Researcher: The target is an anti-sigma factor antagonist from Micromonosporaceae.

Target sequence: MSRLVPDQEPLVVEVADSVVTVRGDLDFPCAEALRVALTSALDRDPATLTVDVERLTFIDSTGLAVLVYAWQRGQEAGVPVVLRSVPRFLTSILDITGVGELMARPAGATTAASA

Starting nanobody, numbered sequentially like the target: QLQLVESGGGLVQAGGSLRLSCTASGFGEIMGWFRQGPGKEREFVASIDLLGSEINYADSVKGRFTISRDNAKNTLYLQMNSLKSEDTAVYYCAAVLFLDSFDTSSESAYDYWGKGTRVTVSS

Here is the predicted structure of the unmutated complex.
Amino acid sequence: MSRLVPDQEPLVVEVADSVVTVRGDLDFPCAEALRVALTSALDRDPATLTVDVERLTFIDSTGLAVLVYAWQRGQEAGVPVVLRSVPRFLTSILDITGVGELMARPAGATTAASA
Amino acid sequence: QLQLVESGGGLVQAGGSLRLSCTASGFGEIMGWFRQGPGKEREFVASIDLLGSEINYADSVKGRFTISRDNAKNTLYLQMNSLKSEDTAVYYCAAVLFLDSFDTSSESAYDYWGKGTRVTVSS
Repeated sequence: MSRLVPDQEPLVVEVADSVVTVRGDLDFPCAEALRVALTSALDRDPATLTVDVERLTFIDSTGLAVLVYAWQRGQEAGVPVVLRSVPRFLTSILDITGVGELMARPAGATTAASA
Repeated sequence: QLQLVESGGGLVQAGGSLRLSCTASGFGEIMGWFRQGPGKEREFVASIDLLGSEINYADSVKGRFTISRDNAKNTLYLQMNSLKSEDTAVYYCAAVLFLDSFDTSSESAYDYWGKGTRVTVSS
């Protein structure tokens, strides 16, 4: 109900080592930039990949799919992908969709390359 | 290489109910059900996005079928009520990782498909 105007918050993605910081609206037009950044960060095989979402202001289905995709790639590589500083609106989405429960699973199971 | 496995098909009397499941080896932004009746083209049944906020049904099943997904289990469901002989078909689970078009009723929107589960509705 609250968003009746086209998205006005450009996505900003910043990468520092194994921390990817996301600000603004994570939605269809912009989600690809985050997907690329997360994939590149995972390809460096970090001990943990942290996605800081403190300043995330909006997410649609495409944006959420990018977060889940990165988490799943991490599971396949044995790299935990964790969200940090989750704002209340996103906590609600993660709870309602079951994505929060999914992403809470511990990493460390090595999977064969199934893709 | 998302793998999709349908289950729950079977023989059911007209007016009855059946619940189909599709277990996925990963996630998809959009998941859907299609069906192919004897001698017919495969047709759209229902679709649901990751948020559960965009749900679509073919006109022929509206009010009788309910699609849902449990993202924690990577499982898609189709609750089929008030079944008719016309619902007899092989039902296919379909998915796409990232939607790049808005027409989720088209087969071309989906990259991954299960092998199907048969539903037979007898009178």

Modeller: All structures and outcomes here are computed predictions, with no experimental check.

Researcher: What does F27W+L50P do? Binder F27 lies against target A65, V68 and Y69, with a backbone hydrogen bond to Q72. Binder L50 touches target L64 and A65, with a backbone hydrogen bond to S61.

Modeller: Predicted binding is far weaker, so the starting nanobody remains the current lead. The variant has no reliable placement. Tryptophan may be too bulky, or proline may distort the loop's backbone.

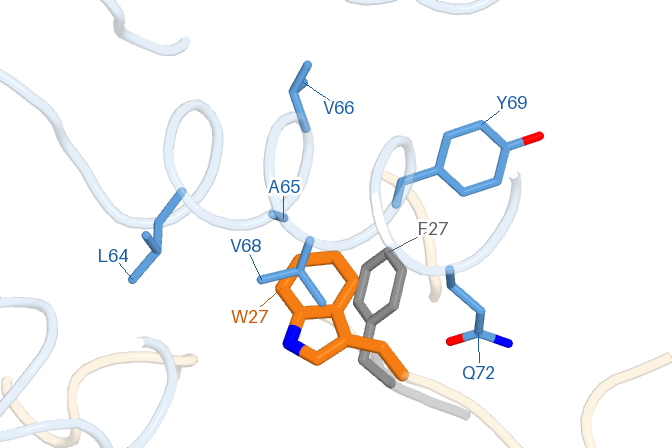
F27W laid onto the earlier pose near target A65, V68, Y69 and Q72, with the old side chain gray, the new one orange and target residues blue. Dashes in these pictures mark polar contacts in a single prediction; a bond that most other predictions lack is treated as absent in the text.

Researcher: How about I30V+L97Q? Binder I30 has no lasting target contact, and L97 only grazes target A65.

Modeller: Computed binding goes up, making this the current lead. V30 still has no steady partner, while Q97 brushes target A65 and Y69. Target S61 now hydrogen-bonds to binder D49, and its backbone bond moves from binder L50 to L51. The benefit may come indirectly, from the loops settling differently.

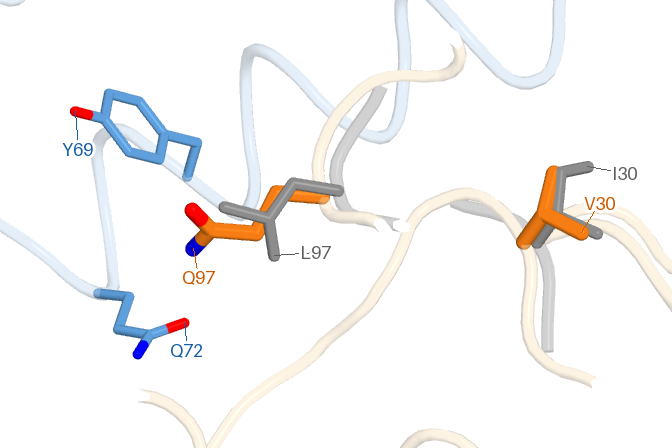
L97Q and I30V, with target Y69 and Q72.

Researcher: And F27Y+E29T? Binder F27 covers the patch around target V68, while E29 rests on target S61, T62 and A65 and hydrogen-bonds to T62.

Modeller: The pair is predicted to destabilize the complex greatly. Y27 touches target V68 and L102, losing A65, Y69 and the Q72 bond. T29 keeps only target S61, probably because threonine is too short to reach glutamate's bonding partner.

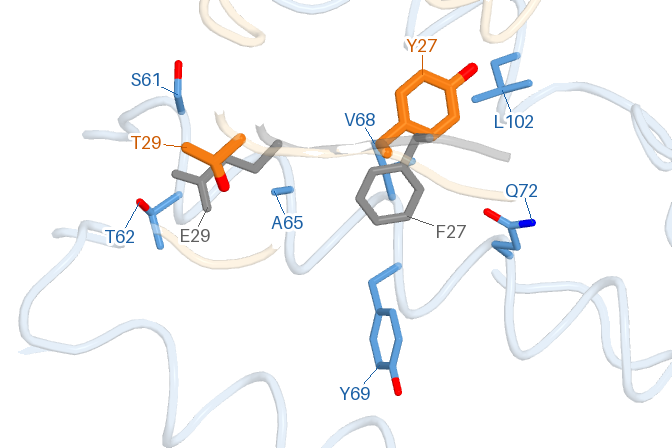
F27Y and E29T, with target S61, T62, V68 and L102.

Researcher: What about E29V+F98W? Binder E29 holds target T62, and F98 spans target R35, A65, V66 and Y69.

Modeller: Predicted affinity is much lower. V29 touches target S61 and A65, but its side chain cannot hydrogen-bond. W98 retains only target R35 and V66, suggesting that the larger ring fits this helical surface poorly. Binder F27 also loses its bond to target Q72.

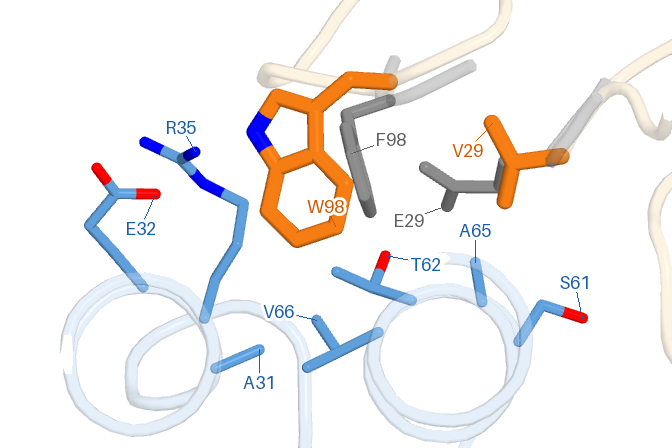
F98W and E29V, with target R35, S61, T62, A65 and V66.

Researcher: How does F27I+L50F fare? Binder F27 sits on target A65, V68 and Y69, and L50 on target L64 and A65.

Modeller: Computed binding goes down. I27 keeps just target V68 and the Q72 backbone bond. F50 spreads across target S61, L64, V68 and V99, while binder A72 leaves target E101. The ring may nudge the binder aside, though either mutation could be responsible.

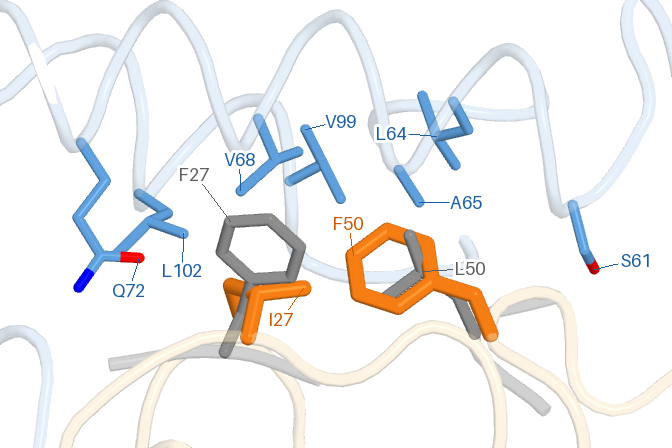
L50F and F27I, with target S61, L64, V68, Q72 and V99.

Researcher: What happens with L51I+V96P+D111K? Binder L51 touches target D60 and S61, with a backbone bond to S61. Binder V96 and D111 have no regular target partners.

Modeller: This design is predicted to weaken binding sharply. I51 meets target S61 and T97, and the backbone bond returns to binder L50. Binder L99 and S101 reach target V66 and F28 respectively, but target S61 loses binder E29's packing and D49's hydrogen bond. Such scattered changes suggest a shifted fit, perhaps from proline at the base of the long binding loop.

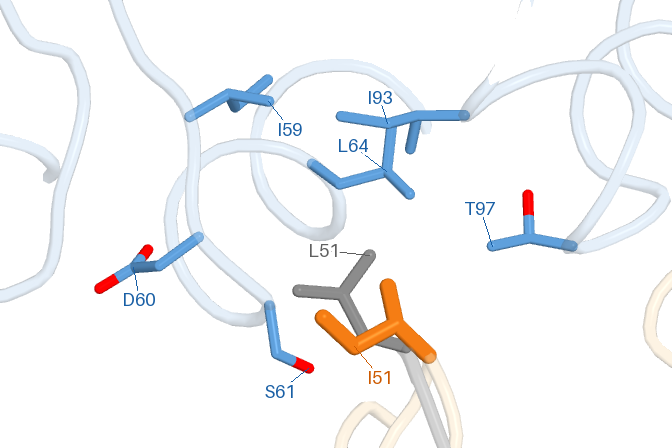
L51I, with target D60, S61, I93 and T97.

Researcher: And F27V+S53I+S101F? Binder F27 has target A65, V68, Y69 and Q72 as partners, while binder S53 and S101 have no steady ones.

Modeller: Predicted affinity is higher, and all three mutations join the current lead. V27 touches only target V68, and binder Q97 settles against target Y69. Neither I53 nor F101 makes a lasting contact here. The smaller valine may leave room for Q97, but the gain cannot be assigned to one mutation.

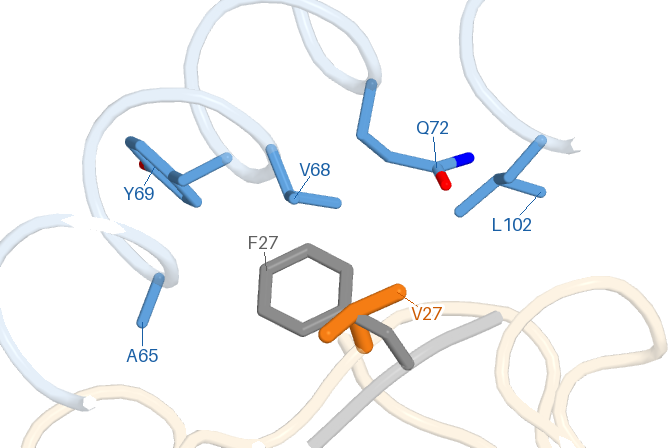
F27V, with target A65, V68, Y69 and Q72.

Researcher: What does L51N+F102W do? Binder L51 lies along target D60 and S61, and binder F102 has no consistent target contact.

Modeller: Computed binding drops steeply, leaving no trustworthy arrangement of the two chains. Polar asparagine may fail to replace leucine's packing, although the tryptophan could also disturb its own loop.

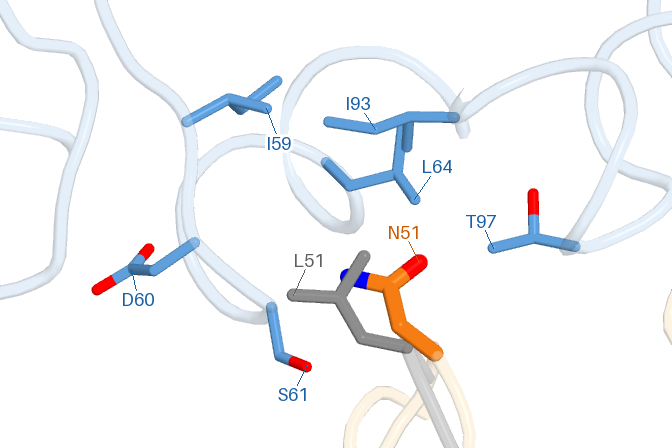
L51N laid onto the earlier pose, with target D60, S61 and L64.

Researcher: How about E29T+D49Q+F98D? Binder E29 hydrogen-bonds to target T62, D49 to target S61, and F98 covers target R35, A65, V66 and Y69.

Modeller: Predicted binding is far weaker, and the new contacts are too uncertain to read. Aspartate puts a charge where a ring covers mostly nonpolar surface, which is plausibly costly, and the other two mutations may disrupt hydrogen bonds.

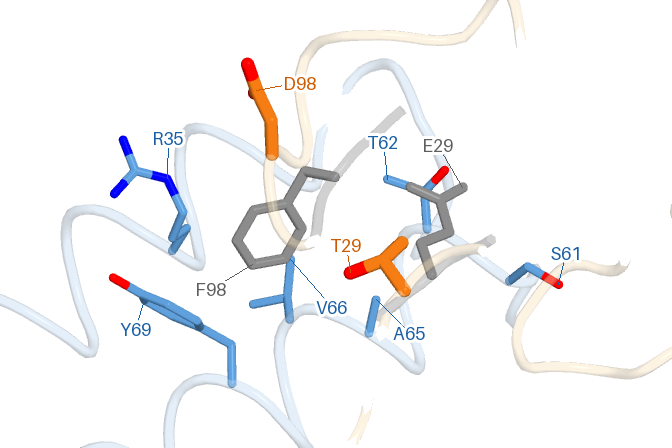
E29T and F98D, with target R35, T62, V66 and Y69.

Researcher: And G26Y+L50S+F102V? Binder G26 skims target Q72, L50 rests on target L64 and A65, and F102 lacks a steady partner.

Modeller: Together they are predicted to destabilize the complex severely, with no dependable binding geometry. One likely cost is that small, polar serine cannot cover target L64 as leucine does.

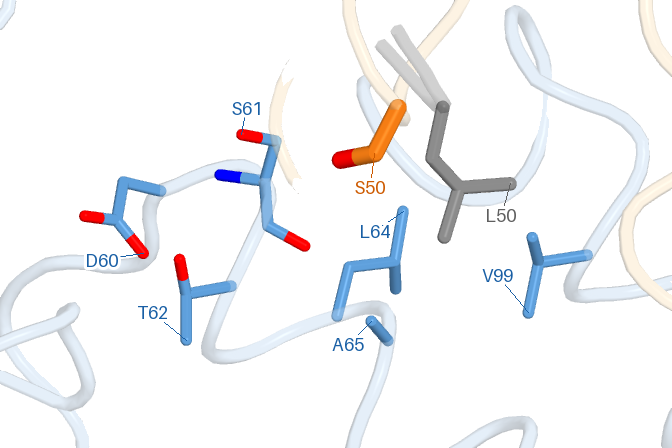
L50S, with target S61, L64 and A65.

Researcher: What about G26Y+E29V? Binder G26 only brushes target Q72, while E29 hydrogen-bonds to both the side chain and backbone of target T62.

Modeller: Predicted affinity falls a long way. Y26 gains packing against target Y69 and Q72, but V29 loses target T62 entirely, and binder F98 loses target A65. The added aromatic contact apparently cannot make up for the missing hydrogen bonds.

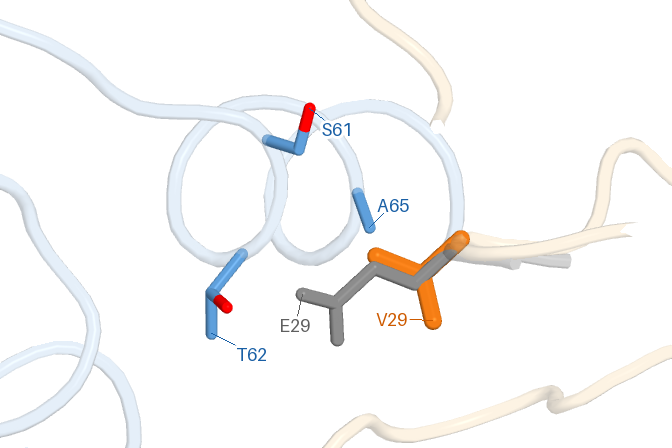
E29V, with target S61, T62 and A65.

Researcher: How does V27F+L51I compare? Binder V27 touches target V68, and L51 touches target D60 and S61.

Modeller: Predicted binding is weaker than for the current lead. The restored F27 meets target V68 and L102 without recovering its other earlier partners. I51 keeps leucine's contacts and adds target I93 and T97. The contacts alone do not explain the decline.

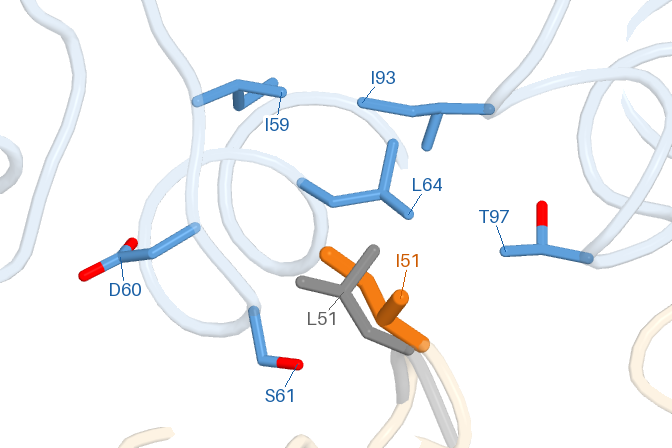
L51I, with target D60, S61, I93 and T97.

Researcher: What happens with L51W+L99V+F102V? Binder L51 sits against target D60 and S61, L99 grazes target F28, and F102 has no persistent contact.

Modeller: Computed binding goes down greatly, and the binder finds no convincing position. Tryptophan may overfill the space beside target S61, though the two valines could contribute.

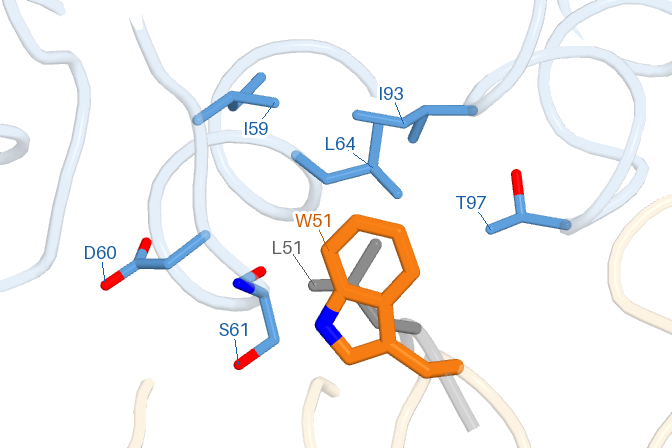
L51W, with target D60, S61, I93 and T97.

Researcher: And E29Y+D49N+L51S? All three binder residues touch target S61, and E29 also bonds to target T62.

Modeller: Predicted affinity is much lower, with the placement unresolved. Removing two carboxylates and a leucine together probably dismantles the bonding and packing around target S61 and T62.

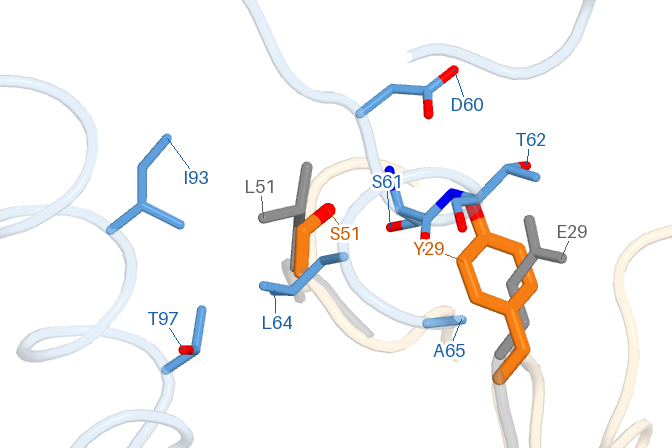
E29Y and L51S laid onto the earlier pose, with target D60, S61 and T62.

Researcher: What about D49N+L51V+F98V? Binder D49 and L51 both bond to target S61, and F98 lies across target R35, A65, V66 and Y69.

Modeller: These mutations are predicted to weaken binding greatly, and no reliable contacts emerge. The valines may be too short to fill the spaces that leucine and phenylalanine occupy.

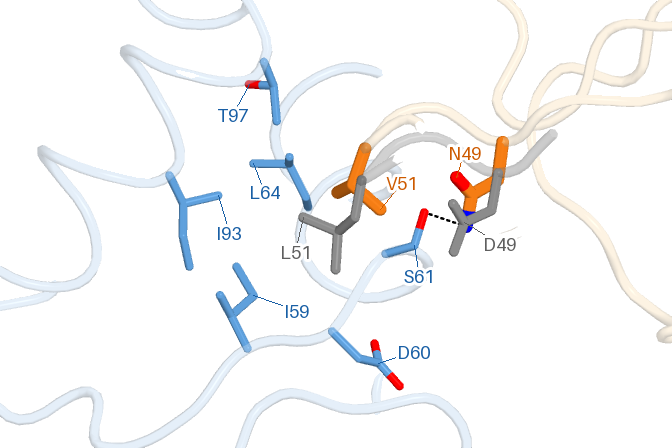
L51V and D49N, with target D60, S61 and L64.

Researcher: How does L50I+F102M fare? Binder L50 contacts target L64 and A65, while F102 has no stable partner.

Modeller: The pair is predicted to stabilize the complex, and this design becomes the current lead. I50 sits against target S61 and L64, and M102 has no steady contact. Target S61 gains a hydrogen bond with binder E29 while losing those with binder D49 and L51. Isoleucine may preserve nonpolar packing while letting the glutamate seat better, but methionine's share is unknown.

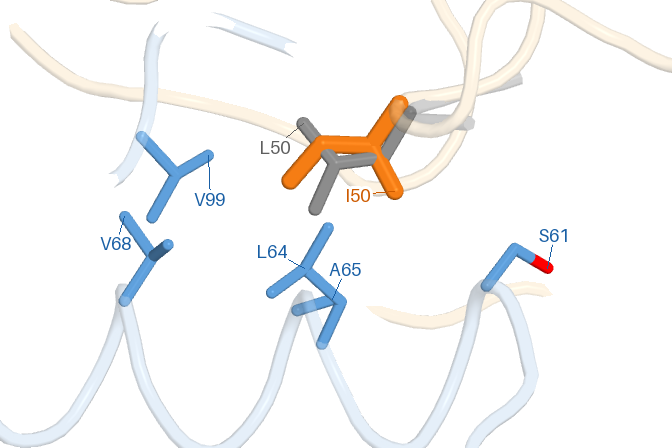
L50I, with target S61, L64 and A65.

Researcher: And D49E+D100E? Binder D49 touches target S61, and binder D100 touches target F28.

Modeller: Predicted binding is essentially unchanged, so the current lead stays. Each glutamate keeps the same partner, suggesting room for a slightly longer side chain of the same charge.

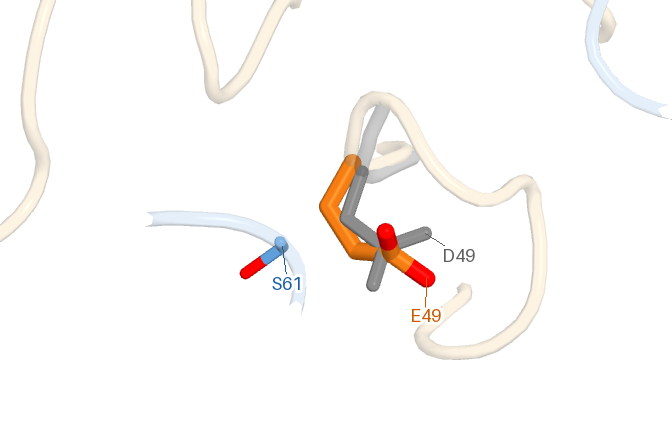
D49E, with target S61.

Researcher: Which design is best overall?

Modeller: The one carrying F27V+I30V+L50I+S53I+L97Q+S101F+F102M. Its predicted binding is far stronger than the starting nanobody's, and its interface is modelled with confidence.

Its sequence: QLQLVESGGGLVQAGGSLRLSCTASGVGEVMGWFRQGPGKEREFVASIDILGIEINYADSVKGRFTISRDNAKNTLYLQMNSLKSEDTAVYYCAAVQFLDFMDTSSESAYDYWGKGTRVTVSS

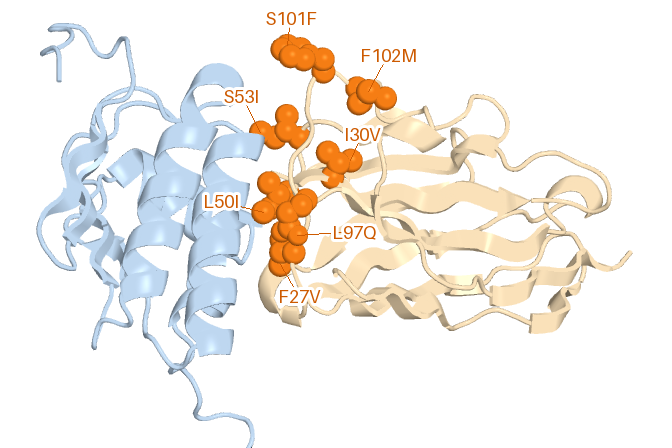
The whole final complex, with the target pale blue, the binder pale orange and side chains that differ from the start as orange spheres.

Researcher: What does this target want from a binder?

Modeller: The predictions favor hydrogen bonds at target S61 and T62, beside well-sized nonpolar side chains along the helix from L64 to Y69. On the binder, that means glutamate at 29 for the hydrogen bonds, isoleucine or leucine at 50 against target L64, leucine at 51 against target D60 and S61, and phenylalanine at 98 across target R35, A65, V66 and Y69.

Around that core, valine at binder 27 suffices for target V68, glutamine at 97 meets target Y69, and either acidic residue suits binder 49 and 100. In the best design, binder D100 and F101 touch target F28, binder N71 meets target T97 and V99, and binder A72 meets target E101 and R105.

The predictions disfavor designs that replace binder E29, L51 or F98, or that put tryptophan or tyrosine at 27, or proline, serine or phenylalanine at 50. Because the mutations come in groups, each preference is an inference, and touching more of the target does not by itself raise predicted affinity.